The target is a bacterial YdhG-like domain-containing protein.

Target sequence: MRAADPDALVADHPARAEIDALRRLILAADPAIEEGVKWNAPSYRCGEWFATFHLRAKPGVQIILHRGAKVRPDGVAGIDDPKGLLQWLDPNRASVRFTTLVDIEAHAGAFQAILRQWLARL

Starting minibinder sequence: DEVLENISDELYFRILMYNPDIEKIRRYTRERYEELRREYLAAGEVTPEEMDAIWAEIERAIEAEERADQ

Co-folded model of the target and the binder:
Amino acid sequence: MRAADPDALVADHPARAEIDALRRLILAADPAIEEGVKWNAPSYRCGEWFATFHLRAKPGVQIILHRGAKVRPDGVAGIDDPKGLLQWLDPNRASVRFTTLVDIEAHAGAFQAILRQWLARL
Amino acid sequence: DEVLENISDELYFRILMYNPDIEKIRRYTRERYEELRREYLAAGEVTPEEMDAIWAEIERAIEAEERADQ
Repeated sequence: MRAADPDALVADHPARAEIDALRRLILAADPAIEEGVKWNAPSYRCGEWFATFHLRAKPGVQIILHRGAKVRPDGVAGIDDPKGLLQWLDPNRASVRFTTLVDIEAHAGAFQAILRQWLARL
Repeated sequence: DEVLENISDELYFRILMYNPDIEKIRRYTRERYEELRREYLAAGEVTPEEMDAIWAEIERAIEAEERADQ
């Protein structure tokens, strides 16, 4: 079982640069966001866990936005996503996927805006 | 070993994706485990003992999710 160290989990990942860029963007979205390890992947919480990398996704890098382990029957509503970054998996889970650093940089502001809206609904 | 880590990560992803529905977690994580077991044993990339150890780890993780959900 892996230690609770996000850097160790991604050290040899072929998309390390993309993952590191996304890690920085997530942490920069709000100073209250904390990085840790949950579900054997880098994960982010602000009171509750809300974002987790899917390190084995192909192609590219995938992040699941979620509302932690608790049942949320009301779902997440009212997220403004003009760039269409979210692929909704169910009312409480959405996927964001990027393939390159250029793609990440082009959408960094939109991604952070989504994160802030998601945080307001935890 | 990177192969074993990749398998373990995929199974943890299933736990996340079906949380907090413990019945679905148990069913779909086991189904995925059986698929991976078949594929990786046929490819000669793992042993049965390594796969048994992974399932034991995953089962403990599922039990931990079940307790935390209460």

Nothing here is measured in the lab: all structures and effects on binding are computed predictions.

## Mutant 1: Leu16Arg

Leu16, in helix 1 of the binder, rests against the target's Trp39, Thr52, Ile64 and His66, and its backbone hydrogen-bonds to target Arg93. The binder carrying Leu16Arg is predicted to underperform the parent (the best design so far, here the starting sequence). The mutant cannot be placed reliably on the target, probably because a long, charged side chain suits this largely nonpolar patch poorly. Leu16 stays.

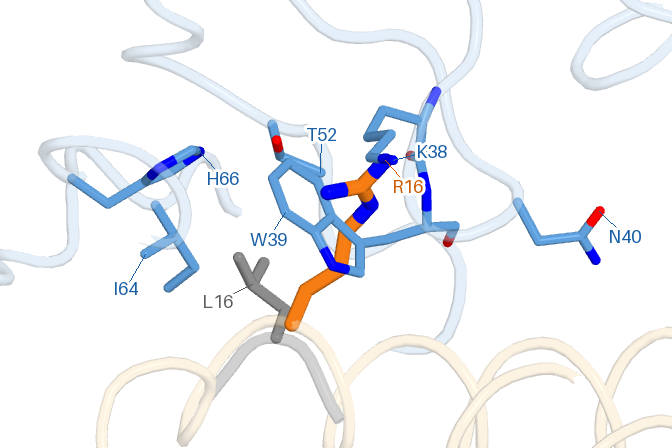
Leu16Arg laid onto the parent's pose, with the old side chain gray, the new one orange, and target residues including Trp39, Thr52, Ile64 and His66 blue. In every panel, a dashed line is a polar contact in that particular model; the text counts only contacts that most of the models share.

## Mutant 2: Asp69Ser

Asp69, at the end of the binder's helix 3, only grazes target Ala69. Swapping in Asp69Ser is expected to make the design a stronger binder. Serine touches Ala69 just as lightly. Elsewhere, binder Glu65 settles against target Trp39, and the backbone hydrogen bond to target Arg93 passes from binder Leu16 to Met17. These small shifts do not clearly explain the gain. This mutant becomes the parent.

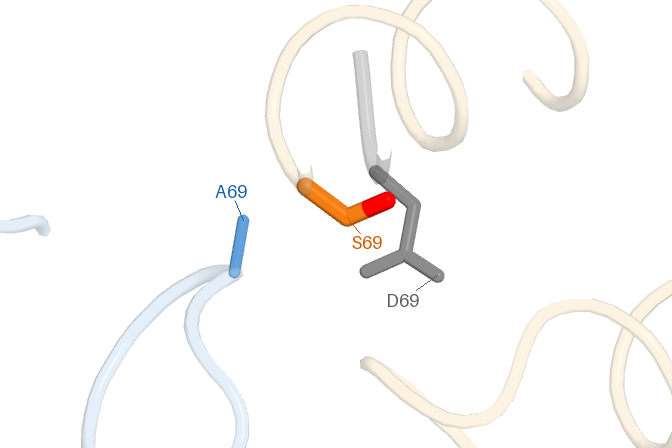
Asp69Ser beside target Ala69.

## Mutant 3: Glu5Asp

Glu5, early in the binder's helix 1, has no lasting contact with the target. What Glu5Asp produces in the prediction is essentially unaltered binding. The aspartate brushes target Arg56, and shortening a side chain that is hardly engaged, while keeping its charge, plausibly matters little. The parent keeps Glu5.

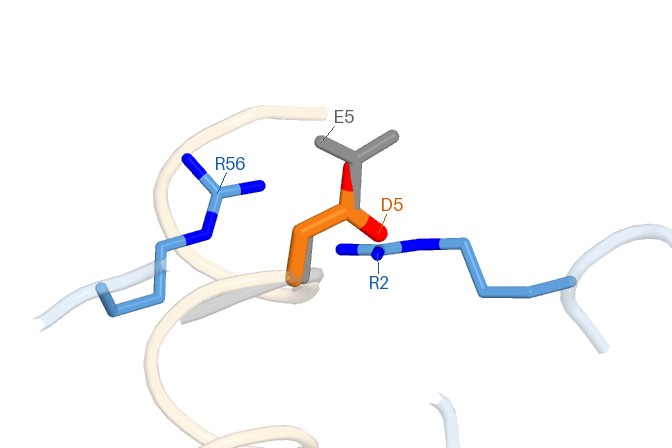
Glu5Asp with target Arg2 and Arg56.

## Mutant 4: Asn19Arg

Asn19, in the loop after the binder's helix 1, hydrogen-bonds to the backbone of target Gly68, while its own backbone bonds to target Arg93. With Asn19Arg, the binder falls far short of the parent in predicted binding. No dependable bound arrangement emerges. Arginine may be too long for the space asparagine occupies, and it would bring positive charge close to Arg93. The replacement is dropped.

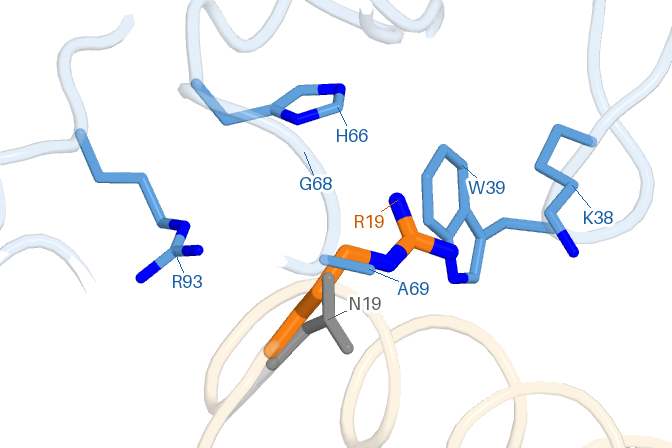
Asn19Arg laid onto the parent's pose, among target residues including His66, Gly68, Ala69 and Arg93.

## Mutant 5: Asn6Arg

Asn6, in the binder's helix 1, hydrogen-bonds to target Arg56. Introducing Asn6Arg is predicted to leave a weaker binder. The hydrogen bond gives way to a glancing contact, consistent with repulsion between the arginines. Other contacts shift too: binder Asn19 gains contact with target Ala69, but binder Pro20 and Glu65 no longer lie against target Lys70 and Trp39, respectively. The parent is unchanged.

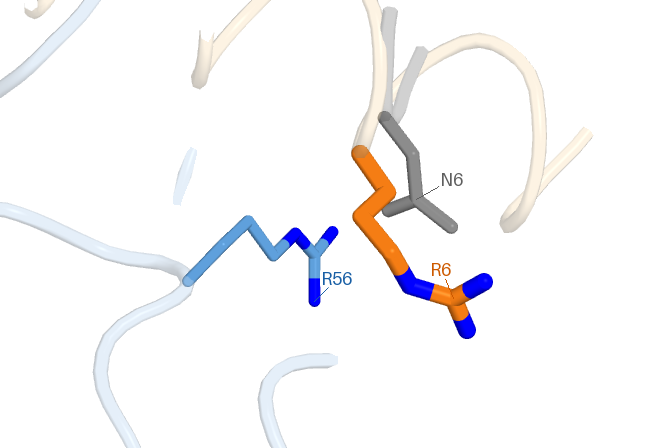
Asn6Arg beside target Arg56.

## Mutant 6: Glu65Asp

Glu65, in the binder's helix 3, forms a salt bridge with target Lys38 and both leans on and hydrogen-bonds to target Trp39. The computed result of Glu65Asp is weaker binding. Aspartate keeps the Trp39 contacts but loses the salt bridge. The charge is the same, so the likely problem is reach, as aspartate is a methylene shorter. Glu65 stays.

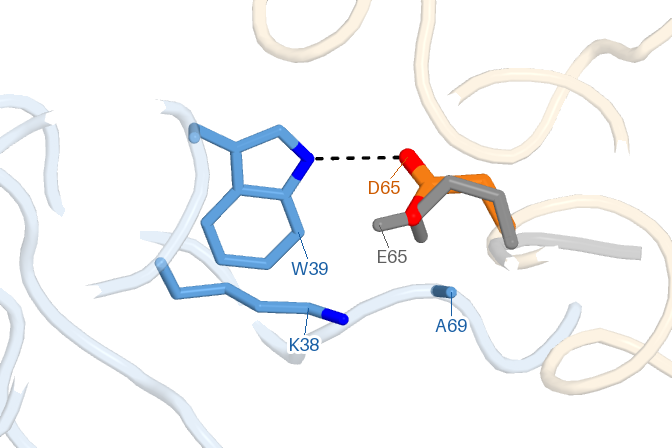
Glu65Asp with target Lys38, Trp39 and Ala69.

## Mutant 7: Ser69Trp

Ser69, near the binder's C-terminus, makes only light contact with target Ala69. The mutant carrying Ser69Trp is predicted to bind less well than the parent. Its position on the target is uncertain, so no new contacts can be assigned. The bulky indole may crowd the target loop that holds Ala69, where a small serine fits easily. Ser69 is retained.

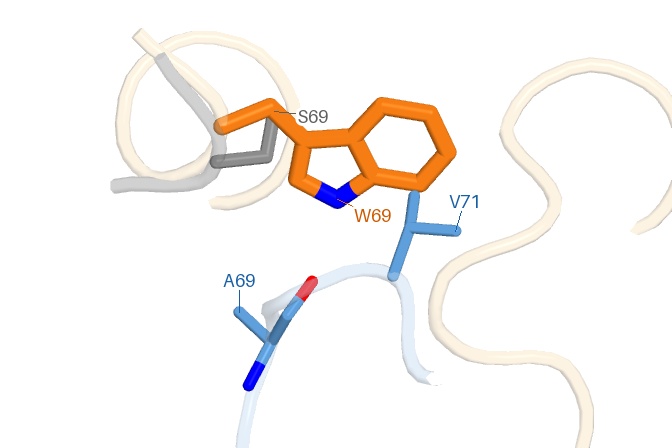
Ser69Trp with target Ala69 and Val71.

## Mutant 8: Leu16Glu

In the parent, Leu16 of helix 1 sits among the target's Trp39, Thr52, Ile64 and His66. Swapping in Leu16Glu is expected to leave a much weaker binder. The prediction gives no trustworthy complex. Burying a carboxylate means stripping away its water, and this patch probably offers too little in return. Leu16 is kept.

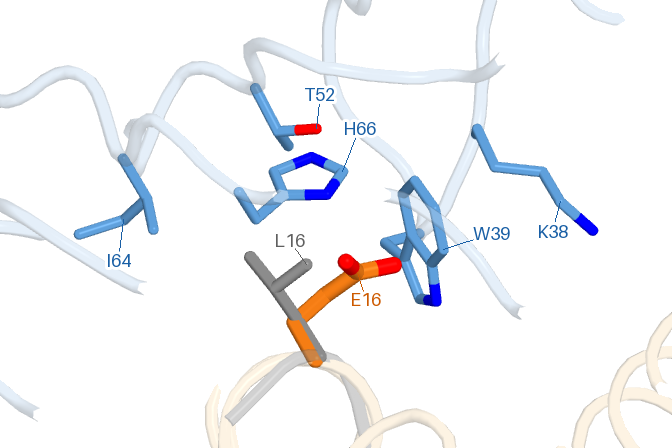
Leu16Glu laid onto the parent's pose, with target Lys38, Trp39, Thr52, Ile64 and His66.

## Mutant 9: Leu16Arg

Leu16Arg is now made in the parent that carries Ser69, where the leucine still contacts target Trp39, Thr52, Ile64 and His66. What it produces here is far weaker predicted binding. Again there is no reliable placement, so contacts cannot say why the drop is larger than in mutant 1. That both charges do poorly suggests the site needs a nonpolar side chain. The parent stands.

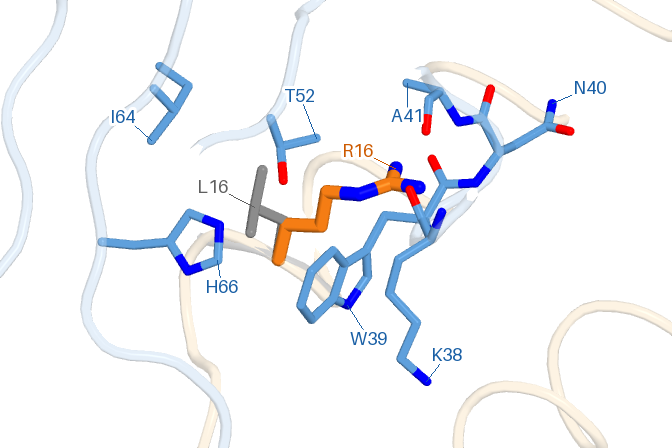
Leu16Arg laid onto the pose of the Ser69 parent, with target residues including Trp39, Thr52, Ile64 and His66.

## Mutant 10: Tyr12Asp

Tyr12, in the binder's helix 1, lies against target Trp39 and Asn40. With Tyr12Asp, the binder trails the parent in modelled binding. Aspartate touches the same residues, but a small, charged group is presumably a poorer partner for tryptophan than a broad aromatic ring. Tyr12 stays.

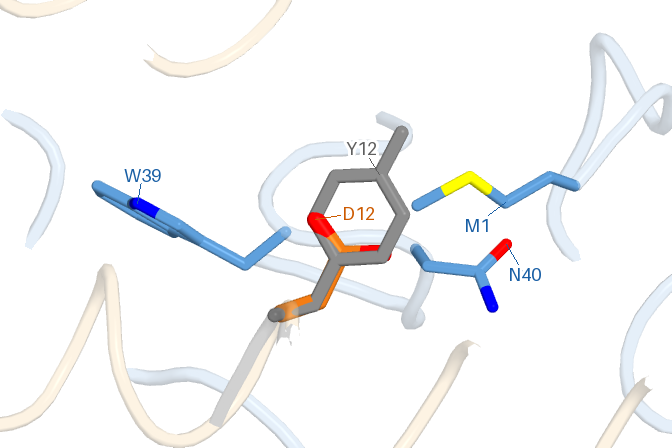
Tyr12Asp with target Met1, Trp39 and Asn40.

## Mutant 11: Glu65Arg

Binder Glu65 links helix 3 to the target through its salt bridge with Lys38 and its contacts with Trp39. Putting in Glu65Arg is predicted to make the design a far weaker binder. The mutant finds no well-defined position on the target. Reversing the charge likely turns attraction to Lys38 into repulsion, which would cost more than shortening the acid does. The replacement is not kept.

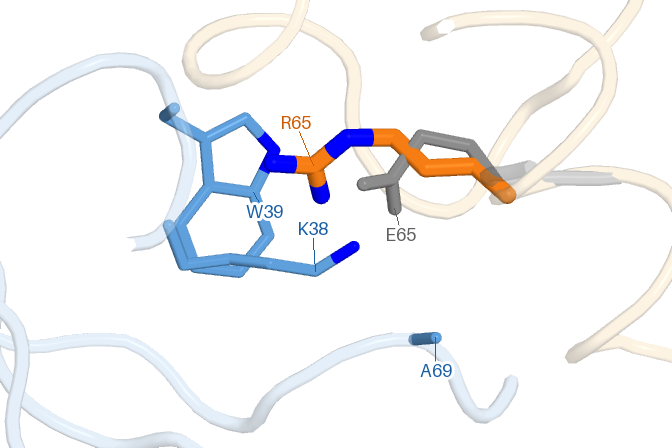
Glu65Arg laid onto the parent's pose, with target Lys38, Trp39 and Ala69.

## Mutant 12: Asn6Glu

The parent's Asn6 offers target Arg56 a hydrogen bond from a neutral amide on helix 1. What Asn6Glu yields is much tighter predicted binding. The glutamate lies against Arg56 and forms a salt bridge with it. Nearby acids engage as well: binder Glu2 pairs with target Arg56, and binder Glu5 rests on target Arg2 and forms a salt bridge there. Charge complementarity is the likely reason, and it also fits the loss with arginine at position 6. This mutant becomes the parent.

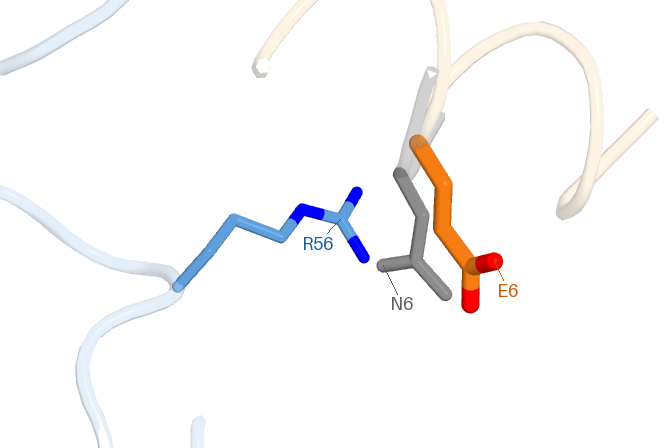
Asn6Glu beside target Arg56.

## Mutant 13: Glu5Asp

With Glu6 in place, binder Glu5 on helix 1 contacts target Arg2 and is salt-bridged to it. The binder carrying Glu5Asp is predicted to outperform this parent. Aspartate stays against Arg2 but loses the salt bridge, so the contacts do not account for the improvement. The same replacement is about neutral in mutant 3, which suggests that its effect depends on the neighboring residue. This mutant becomes the parent.

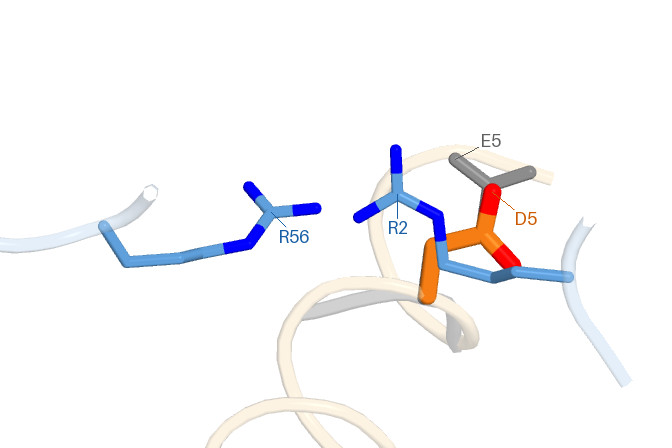
Glu5Asp in the Glu6 parent, with target Arg2 and Arg56.

## Mutant 14: Asp9Glu

Asp9, in the binder's helix 1, sits against target Arg2 and Arg56, forms salt bridges with both, and hydrogen-bonds to target Asn40. Swapping in Asp9Glu is expected to weaken the binder greatly. Glutamate keeps its pairing with Arg56 and reaches target Leu55, but lets go of Arg2 and Asn40. Binder Glu2 and Glu6 also lose their salt bridges to Arg56, and binder Asp5 its contact with Arg2. The extra length seems to upset the whole charged network. Asp9 stays.

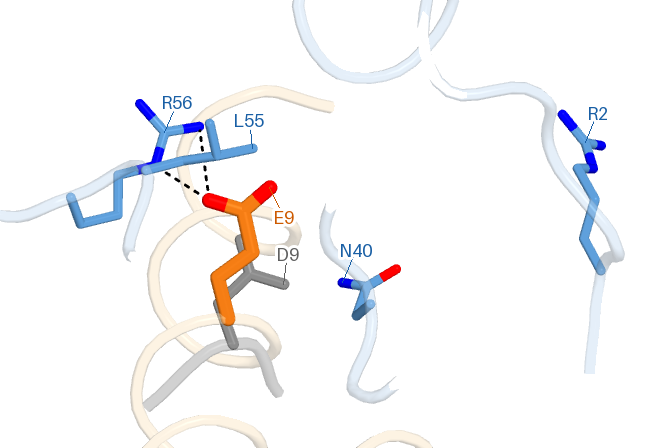
Asp9Glu with target Arg2, Asn40, Leu55 and Arg56.

## Mutant 15: Glu65Ile

On the binder's helix 3, Glu65 pairs with target Lys38 and hydrogen-bonds to target Trp39 while resting against it. The modelled effect of Glu65Ile is much weaker binding. No convincing complex is predicted. Isoleucine's side chain can form neither a salt bridge nor a hydrogen bond, and nonpolar bulk near Trp39 is apparently no substitute. Glu65 is retained.

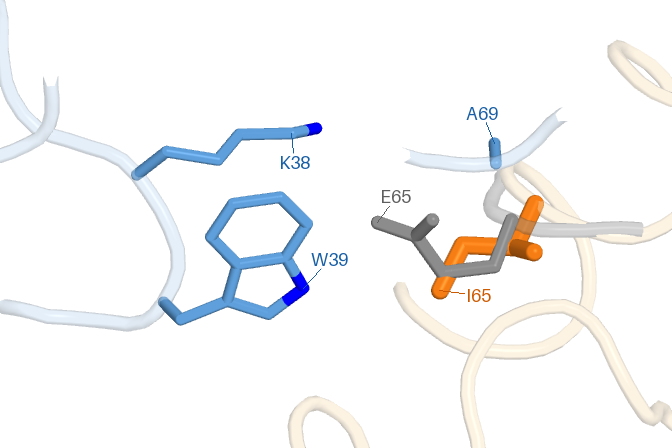
Glu65Ile laid onto the parent's pose, with target Lys38, Trp39 and Ala69.

## Mutant 16: Tyr12Gly

Binder Tyr12 extends from helix 1 to meet target Trp39 and Asn40. The mutant carrying Tyr12Gly is predicted to bind far less well than the parent. Glycine makes only faint contact with Trp39, and binder Glu65 loses its hydrogen bond to that residue. Removing the side chain probably gives up packing that even aspartate preserves, and glycine may also loosen the helix. Tyr12 is kept.

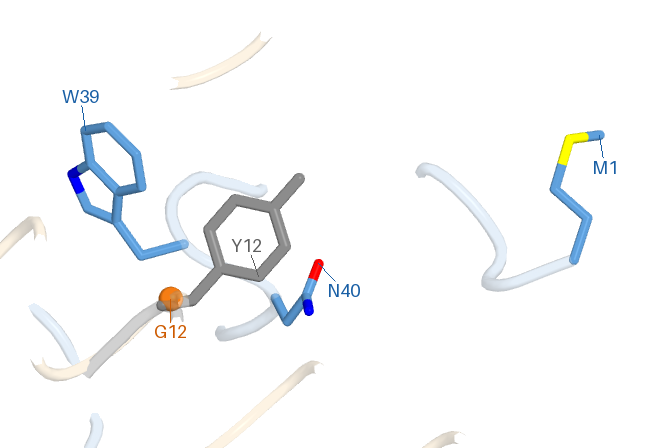
Tyr12Gly with target Met1, Trp39 and Asn40.

## The resulting design

The best design of the series is mutant 13, which carries Glu5Asp, Asn6Glu and Asp69Ser. It is predicted to bind far better than the starting design, and its interface is modelled with confidence.

Final sequence: DEVLDEISDELYFRILMYNPDIEKIRRYTRERYEELRREYLAAGEVTPEEMDAIWAEIERAIEAEERASQ

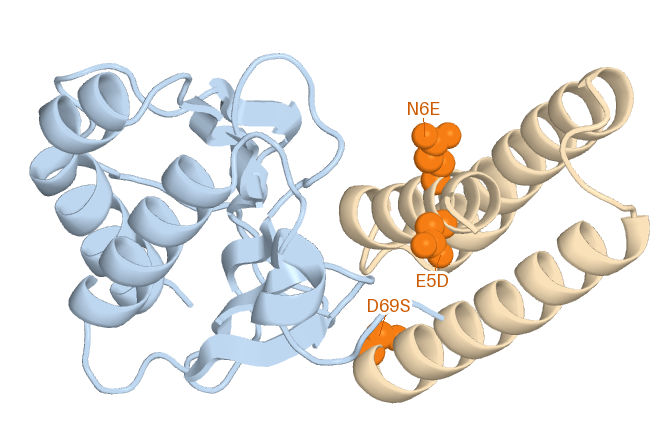
The whole final complex, with the target pale blue, the binder pale orange, and the side chains from Glu5Asp, Asn6Glu and Asp69Ser as orange spheres.

## What this target wants from a binder

The predictions favor a nonpolar face on the binder's helix 1, with leucine at position 16 against target Trp39, Thr52, Ile64 and His66, and tyrosine at 12 against target Trp39 and Asn40. Binder Phe13, Ile15, Met17 and the loop's Pro20 extend this surface in the model, though no mutant tests them.

Around that face, they favor acids of a suitable length opposite the target's basic residues. Binder Glu6 and Asp9, joined by Glu2 and Asp5, engage the patch formed by target Arg2 and Arg56, while binder Glu65 reaches target Lys38 and Trp39. Aspartate and glutamate are not interchangeable: position 9 prefers the shorter, position 65 the longer, and position 5 the shorter only once Glu6 is present. Of the residues tried, the compact, polar asparagine and serine do best at binder positions 19 and 69, respectively.

In the binder, the predictions argue against either charge at 16, arginine at 6, 19 or 65, isoleucine at 65, loss of the ring at 12, and a bulky side chain at 69.